Engineer: The target is a VOC family protein from an Acidimicrobiia bacterium.

Target sequence: MAVDHTGVMFTSEDTVEILSCMEDLAVRGDGRGWLNLLPWVEDEDRPPTSPLGRMFSARGPEIPQATWVPQHRRGRSTVRATIGISHPTGRFAVRRLAENGVHVPQAWTVRQDHVRRGLVFELPDGVGAAEVLRFLMAATEVLSGVATDGRWVADIAVQRGSRRG

Starting minibinder sequence: QNYMYIIMAILNSGDFTIEEIKELMDEMIKEDNYFYLTLFLFQIFSDEEISEEFKEELKKLVKEFAKKDEDIKEYYEEYLER

In silico complex, binder last:
């Protein structure tokens, strides 16, 4: 199974390119595309990874990683969009977001808010790429174990392969 | 670890088995990757094209993991015992 990856570097002040890419993923609607998003961190500023660090804490990575799987069709059904954030800040991420002015829309379903399993939402029909991106950037900044400065790295992934038979 | 492509490949293949899912779950637990493990489970259980018979078999598998893993136990009790 081949997956095409496209890297997009952008800033919180210039999101035109990444929004275009996200809109293209949403239009595909075939379940073969997704986004990974994380804050850009210089190699010198990354938390050290030592052999002791391989024992891994009960928490997620210090540099959080967000994932968006757009709404898509599967056979005759529609699968709602999912977003997730793997983050190091522990349990009660939704509360922590609210305390920092990041409010989860009431129409979104909180599927998971857990110290090791991370933060996962299911989105209702019709949530656009711009709203998703704004939320992911805001939430990721709050849930980061490292300082962020508004620079971002996105991985736009599209799977090529055989159709379901 | 980029388990997302494996998850999507399995879902899109239409030719996955409980044994393949078990092997993937074992790998994710070994890697301490509960984020992608539970994201995978949510994708399967929300997919109406996957048979209820298969979902029931999968629930039994997850229940067996829950006996020996507290994070899976919490997931099972919250979402699959209903």
């Amino acid at each position: 199974m081949a997956v095409d990856h496209t890297g997009v570097m952008f800033t919180s002040e210039d999101t035109v390119e990444i929004l275009s890419c996200m809109e293209d993923l949403a239009v595909r609607g075939d379940g073969r595309g997704w986004l990974n998003l994380l804050p850009w961190v210089e190699d010198e500023d990354r938390p050290p990874t030592s052999p002791l660090g391989r024992m891994f804490s009960a928490r997620g990575p210090e540099i959080p990683q967000a994932t968006w799987v757009p709404q898509h069709r599967r056979g005759r059904s529609t699968v709602r969009a999912t977003i997730g954030i793997s983050h190091p800040t522990g349990r009660f991420a939704v509360r922590r977001l609210a305390e920092n002015g990041v409010h989860v829309p009431q129409a979104w379903t909180v599927r998971q808010d857990h110290v090791r399993r991370g933060l996962v939402f299911e989105l209702p029909d019709g949530v656009g790429a711009a709203e998703v991106l704004r939320f992911l950037m805001a939430a990721t900044e709050v849930l980061s174990g490292v300082a962020t400065d508004g620079r971002w790295v996105a991985d736009i992934a599209v799977q090529r392969g055989s159709r379901r038979g | 670890q980029n388990y997302m492509y494996i998850i999507m490949a399995i879902l899109n293949s239409g030719d996955f088995t409980i044994e393949e899912i078990k092997e993937l779950m074992d790998e994710m637990i070994k890697e301490d990757n509960y984020f992608y493990l539970t994201l995978f489970l949510f994708q399967i259980f929300s997919d109406e094209e996957i048979s209820e018979e298969f979902k029931e078999e999968l629930k039994k598998l997850v229940k067996e993991f829950a006996k020996k893993d507290e994070d899976i136990k919490e997931y099972y009790e919250e979402y699959l015992e209903r």

Analyst: Every structure and binding outcome we discuss is a computational prediction, not a measurement.

Engineer: The first round combines D32N and S46N. The binder's Asp32 forms a salt bridge with target Arg116, and its Ser46 grazes target Val79. What happens?

Analyst: The pair is predicted to be neutral, so the starting design remains the current lead. Asn32 gives up the salt bridge and only brushes target Arg54, while Asn46 lies loosely by target Arg111 and Glu122. That bridge appears dispensable here.

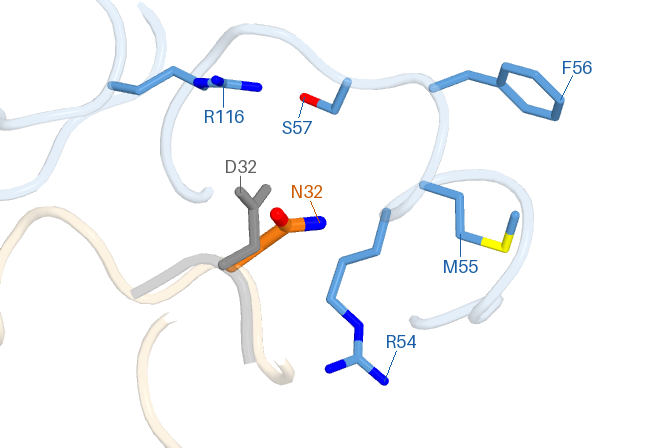
D32N near target Arg54 and Arg116, with the old side chain gray, the new one orange and target residues blue. Dashes in these pictures mark polar contacts in a single prediction; only those that persist from model to model count as bonds in the text.

Engineer: What about F16Q? Phe16, in a binder loop, makes only glancing contact with target Arg164.

Analyst: Predicted binding is about the same, and the lead stands. Gln16 just reaches target Arg74. The position probably lies too far out for its chemistry to matter much.

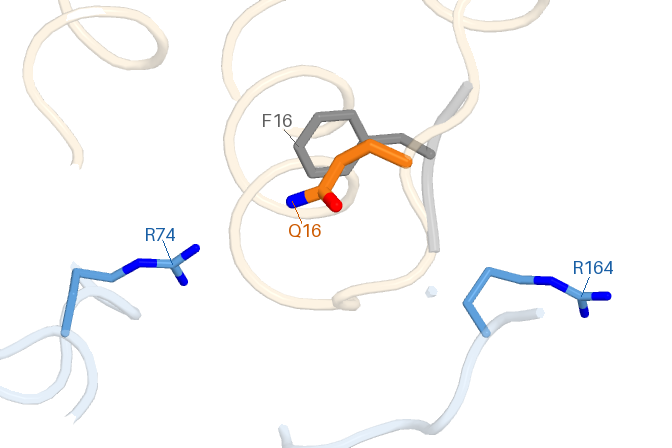
F16Q with target Arg74 and Arg164.

Engineer: Now L11S, Y34D, D47Y and E48Q. In the binder, Leu11 skims target Arg74 and Arg164, Tyr34 rests against target Arg116 and Arg117, Asp47 pairs with target Arg74, and Glu48 hydrogen-bonds to target Ser77.

Analyst: This variant is predicted to bind more weakly and is dropped. It has no reliable docked arrangement. Losing both an aromatic contact and a salt bridge could explain that, but no single replacement can be blamed.

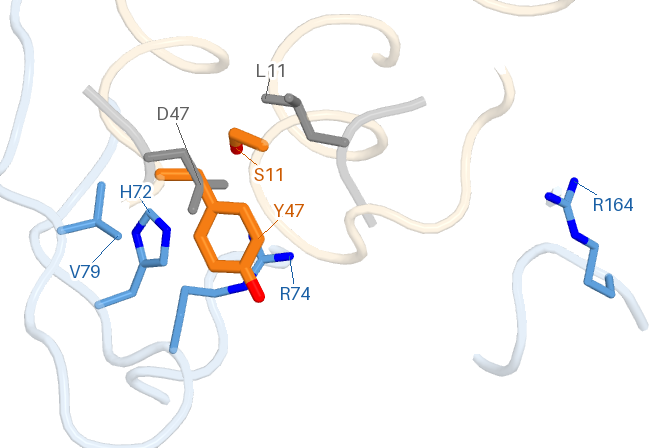
D47Y and L11S with target His72, Arg74, Val79 and Arg164.

Engineer: And N12S? The binder's Asn12 hydrogen-bonds to target Arg74 and Gln159.

Analyst: It is predicted to be neutral and is not kept. Ser12 retains the bond to Gln159 but not to Arg74, while binder Leu39 settles against target Thr67 and Thr82. A smaller neutral polar side chain seems sufficient.

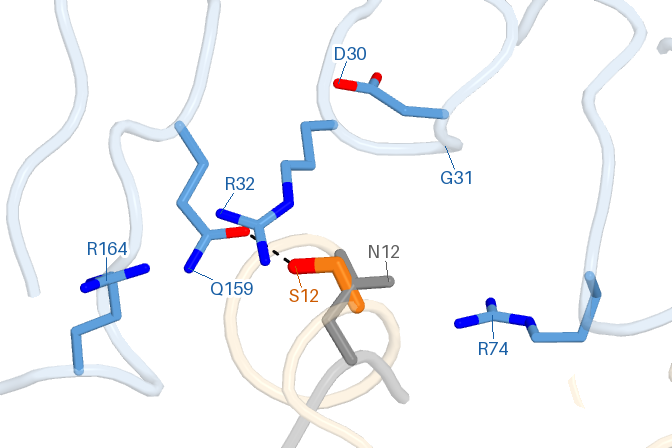
N12S with target Gly31, Arg32, Arg74 and Gln159.

Engineer: Take I10S with F35I. Binder Ile10 has no consistent partner, while Phe35 lies across target Gly84, Ile85, Ser86 and Arg117.

Analyst: No real change in binding is predicted, so the lead holds. The binder shifts, with Ser10 grazing target Gln159. Ile35 still covers the strand from Gly84 to Ser86 and trades Arg117 for target Gly118, suggesting that this patch accepts a nonpolar side chain without a ring.

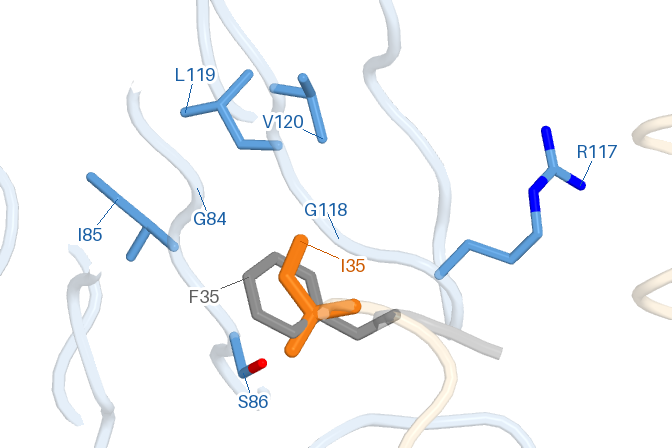
F35I with target Gly84, Ile85, Ser86, Arg117 and Gly118.

Engineer: What of N12F, L39A, E49F and E74D? Binder Asn12 bonds to target Arg74 and Gln159, and Leu39 lightly contacts target Thr82 and Val120. Binder Glu49 sits against target Arg74 and Gly75 and bonds to Ser77, while Glu74 bonds to target His114.

Analyst: The set is predicted to be strongly deleterious and is discarded. No dependable complex emerges. Phenylalanine cannot supply the side-chain hydrogen bonds of Asn12 or Glu49, and the other replacements shorten the reach, so several causes are plausible.

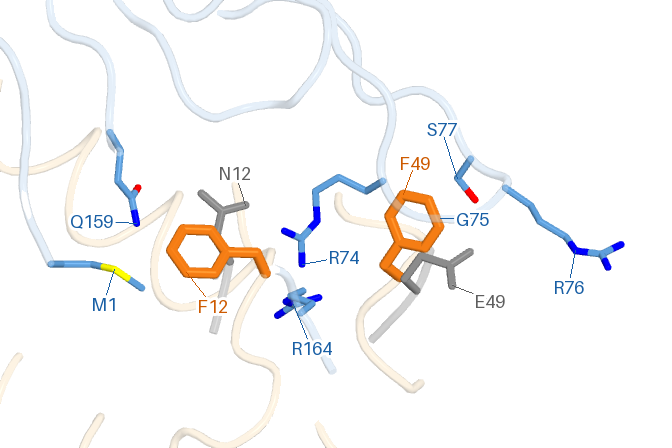
N12F and E49F, overlaid on the lead's pose, with target Arg74, Gly75, Ser77 and Gln159.

Engineer: Next come Y5Q and T38S. Binder Tyr5 leans on target Val3 and Trp34. Thr38 hydrogen-bonds to target Gln112 and touches Arg117.

Analyst: This design is predicted to bind more tightly and becomes the current lead, carrying both replacements. Gln5 preserves the packing and adds a hydrogen bond to target His5, while Ser38 keeps threonine's contacts. The new bond may help, but the replacements are not separated, and bonds to target Arg74 and His114 disappear elsewhere.

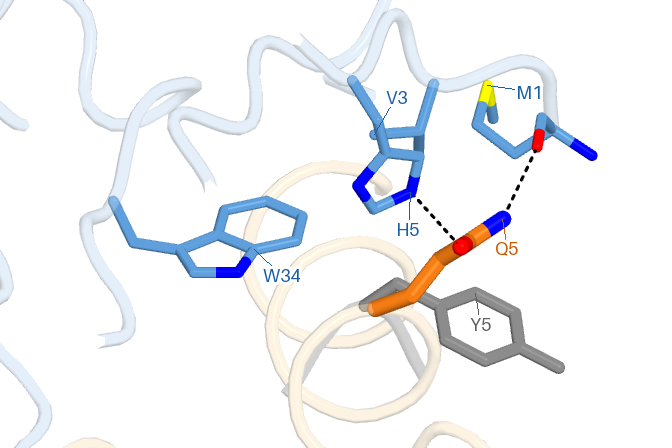
Y5Q with target Met1, Val3, His5 and Trp34.

Engineer: What does S38K do? Binder Ser38 sits against target Arg117 and bonds to Gln112.

Analyst: Much weaker binding is predicted, so serine stays. The variant finds no convincing pose. Threonine and serine both fit here, which suggests a site for a small hydroxyl group. Lysine is long and would bring positive charge beside Arg117.

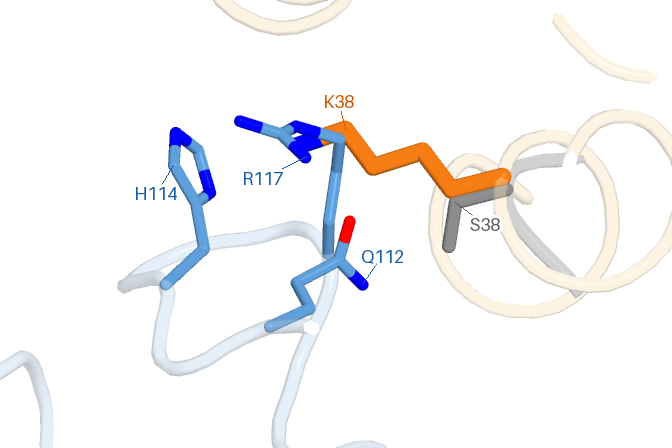
S38K, overlaid on the lead's pose, with target Gln112, His114 and Arg117.

Engineer: How about N12E? In the current lead, Asn12 hydrogen-bonds to the backbone of target Gly31.

Analyst: It is predicted to be deleterious and is left behind. Glu12 forms a salt bridge with target Arg32, but the Gly31 bond goes, as does the bond from binder Gln5 to target His5. Asparagine and serine can both donate a hydrogen bond, whereas charged glutamate cannot, and a new ion pair may not compensate.

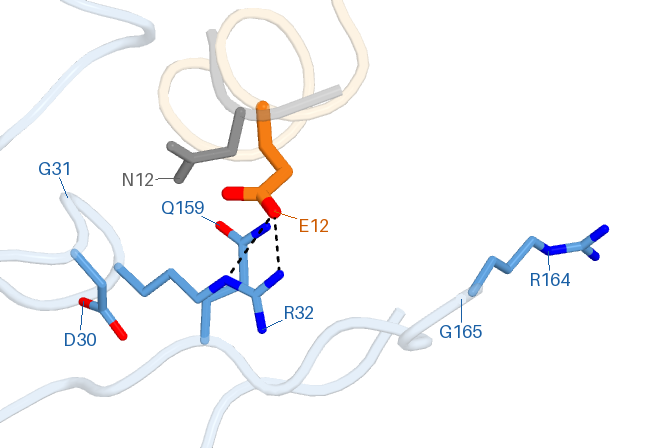
N12E with target Asp30, Gly31, Arg32 and Gln159.

Engineer: Consider N2Q, M8Q, Y36S and F42Y. Binder Asn2 brushes target His5, Met8 rests on target Trp34, Tyr36 bonds to target Gln65, and Phe42 contacts target Arg111, Gln112 and Val120.

Analyst: Together they are predicted to bind far more weakly, and none is retained. Gln2 and Ser36 have no stable partners, and Gln8 puts a polar amide on Trp34. Tyr42 keeps Arg111 and bonds to target Glu122, but leaves Gln112 and Val120. Poorer nonpolar packing and the lost Gln65 bond could both contribute.

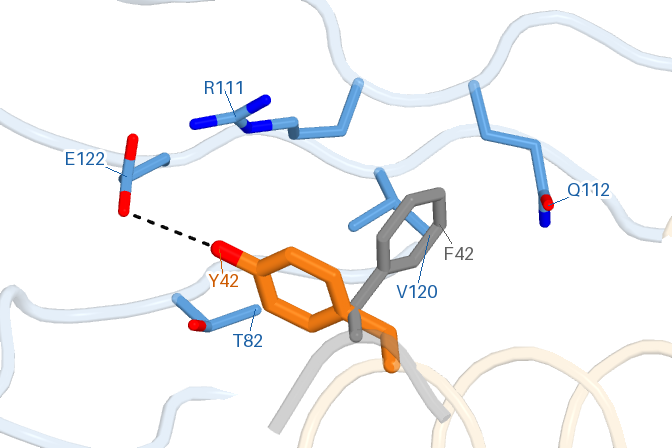
F42Y with target Arg111, Gln112, Val120 and Glu122.

Engineer: Then Q5W, F35L, S46Y and E49K. Binder Gln5 touches target Val3 and Trp34 and bonds to His5. Phe35 covers target Gly84 to Ser86 and Arg117, Ser46 has no regular partner, and Glu49 lies against target Arg74 and Gly75.

Analyst: The combination is predicted to be neutral, leaving the lead unchanged. Trp5 keeps its packing without the His5 bond, and Leu35 holds the strand but releases Arg117. Tyr46 meets target Arg111, and Lys49 contacts target Arg74 and Ser77. Gains and losses may cancel, though position 35 again accommodates an aliphatic residue.

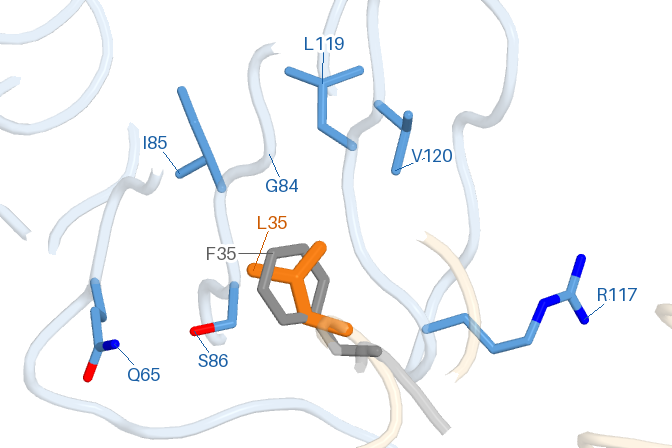
F35L with target Gly84, Ile85, Ser86 and Arg117.

Engineer: What about M4V, L39Y, E48Q and Y79D? Binder Met4 contacts target Trp34 and Thr67, Leu39 touches target Val120, and Glu48 bonds to target Ser77. Tyr79 lies along target Arg111 and bonds to its backbone.

Analyst: These are predicted to be highly deleterious and are set aside. Val4 and Gln48 keep their partners, and Tyr39 even adds a bond to target Thr82. However, Asp79 scarcely reaches Arg111, binder Tyr34 slips off target Arg117, and binder Phe42 leaves target Gln112. The larger Tyr39 may disturb its neighbors, but the cause is unresolved.

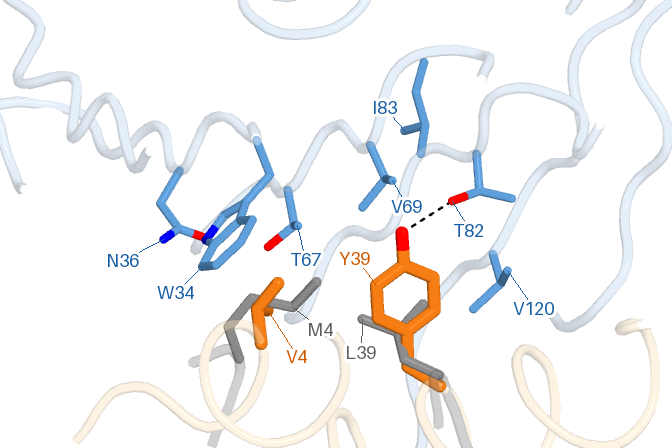
L39Y and M4V with target Trp34, Thr67, Thr82 and Val120.

Engineer: And A9V? Binder Ala9 has a backbone hydrogen bond with target Gln159.

Analyst: The variant is predicted to bind much more tightly, so Val9 joins the current lead. Valine itself only skims target Val3 and Gln159, which hardly explains so large a gain. Binder Met4 now meets target Asn36, and Met8 reaches target Val69, so the extra bulk may seat the first helix better.

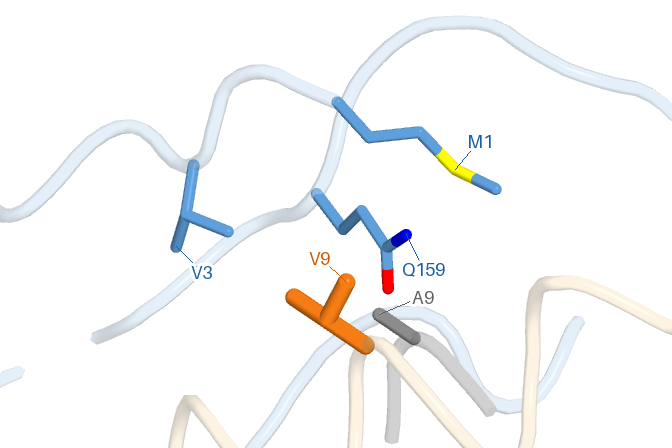
A9V with target Met1, Val3 and Gln159.

Engineer: Now S13R, F35L, E48Y and E74Y. Binder Ser13 grazes target Met1, and Phe35 covers target Gly84 to Ser86 and Arg117. Binder Glu48 and Glu74 bond to target Ser77 and His114, respectively.

Analyst: The prediction is much weaker binding, and the lead stays. No trustworthy pose is found. Leu35 appeared earlier in a neutral set, so suspicion falls more on the others, which remove acids and add a positive charge against an arginine-rich surface.

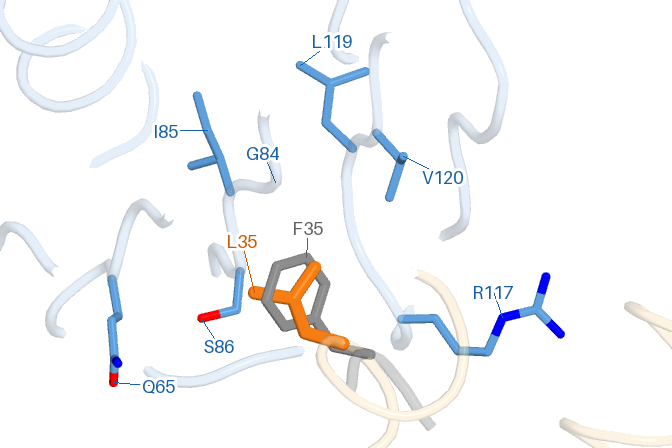
F35L with target Gly84, Ile85, Ser86 and Arg117.

Engineer: What happens with F42L, D71Y, E78D and Y79H? Binder Phe42 contacts target Arg111, Gln112 and Val120. Asp71 and Glu78 form salt bridges with target Arg116 and Arg117, respectively, and Tyr79 packs and bonds with target Arg111.

Analyst: The set is predicted to be beneficial, and all four enter the current lead. Leu42 keeps phenylalanine's partners, Asp78 preserves the Arg117 bridge, and His79 makes only faint contacts. Tyr71 exchanges a salt bridge for packing against target His114 and Arg116. Aromatic rings suit such flat side chains, which may account for the gain, though no replacement is isolated.

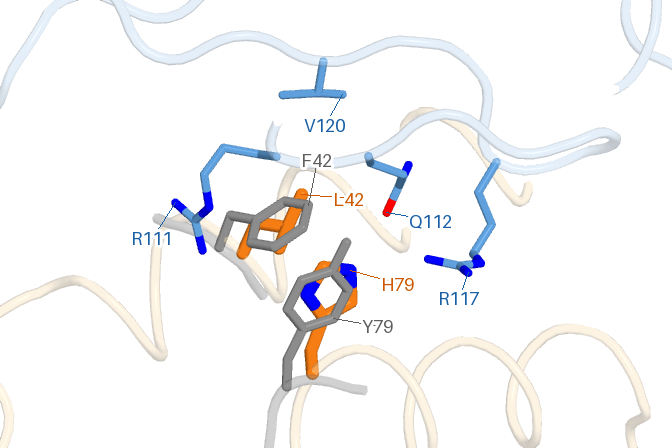
F42L and Y79H with target Arg111, Gln112, Arg117 and Val120.

Engineer: How does E74R fare? The binder's Glu74 hydrogen-bonds to target His114.

Analyst: It is predicted to be severely deleterious, so glutamate remains. The new arginine lands close to target Arg117, and binder Tyr34 loses its contact there. Repulsion and the missing His114 bond probably outweigh new bonds from binder Tyr71 and His79.

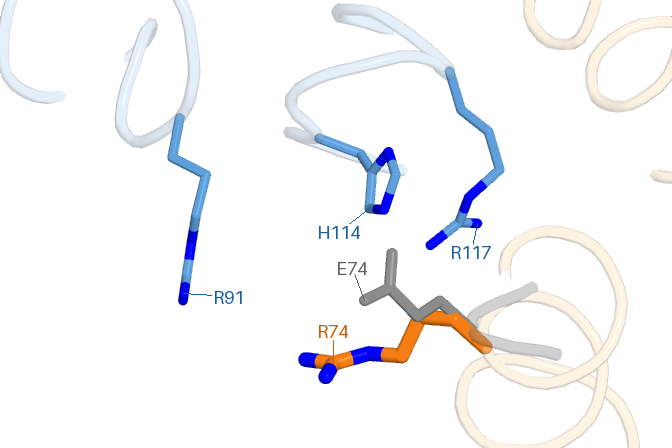
E74R with target Arg91, His114 and Arg117.

Engineer: And Y75F? Binder Tyr75 lies against target Arg117.

Analyst: Binding is predicted to be essentially unchanged, and the lead keeps tyrosine. Phe75 makes the same contact, so the hydroxyl seems to add little to the ring.

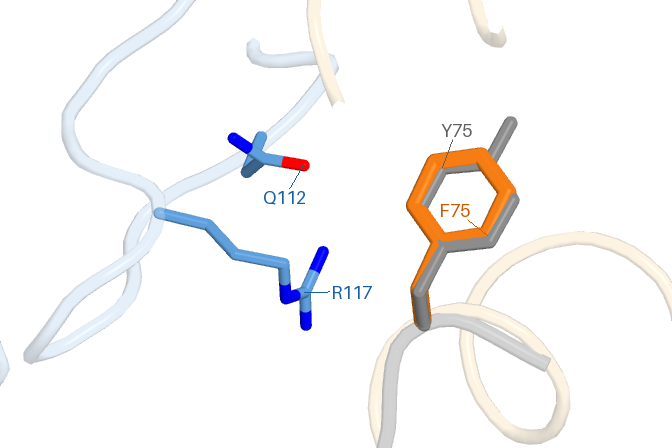
Y75F with target Gln112 and Arg117.

Engineer: Take M8R, E48M, E49N and D78K. Binder Met8 rests on target Trp34 and Val69. Glu48 and Glu49 bond to target Ser77, with Glu49 also against Arg74 and Gly75, and Asp78 pairs with target Arg117.

Analyst: This variant is predicted to bind far more weakly and is not adopted. Arg8 keeps the packing and bonds to the backbone of target Gly31, and Asn49 bonds to that of target Arg74. But both bonds to Ser77 vanish, and Lys78 has no lasting partner. The large swing toward positive charge is a likely contributor.

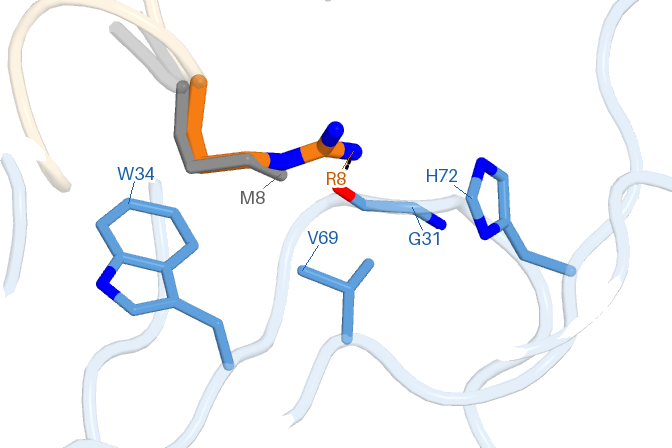
M8R with target Gly31, Trp34, Val69 and His72.

Engineer: Which design comes out best overall?

Analyst: The one carrying Y5Q, A9V, T38S, F42L, D71Y, E78D and Y79H. It is predicted to bind much more tightly than the start, with a confidently modelled interface.

Final sequence: QNYMQIIMVILNSGDFTIEEIKELMDEMIKEDNYFYLSLFLLQIFSDEEISEEFKEELKKLVKEFAKKDEYIKEYYEDHLER

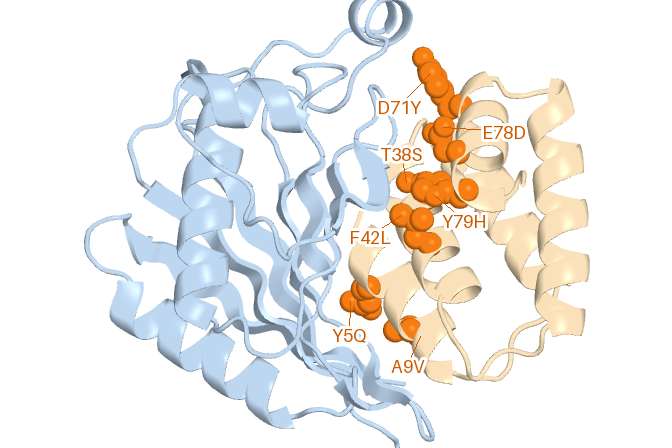
The whole final complex, with the target pale blue, the binder pale orange and side chains that differ from the start as orange spheres.

Engineer: What does this target want from a binder?

Analyst: The predictions favor nonpolar packing surrounded by polar and acidic contacts. In the binder's first helix, Met4 and Met8 cover target Trp34, Gln5 reaches target His5, valine is preferred to alanine at 9, and position 12 suits a neutral hydrogen-bond donor.

In the central helix, they favor a sizable hydrophobic residue at 35 over target Gly84 to Ser86, a small hydroxyl residue at 38 for target Gln112, and a nonpolar residue at 42 by target Val120. Binder Tyr36 bonds to target Gln65, and the acidic loop at 47 to 49 engages target Arg74 and Ser77, although those positions change only in groups.

Around target His114, Arg116 and Arg117, the favored design places aromatic rings at binder positions 34, 71 and 75, and acids at 74 and 78. The predictions argue most clearly against positive charge at binder positions 38 and 74, both near target Arg117, and against glutamate at 12, even though it makes a salt bridge.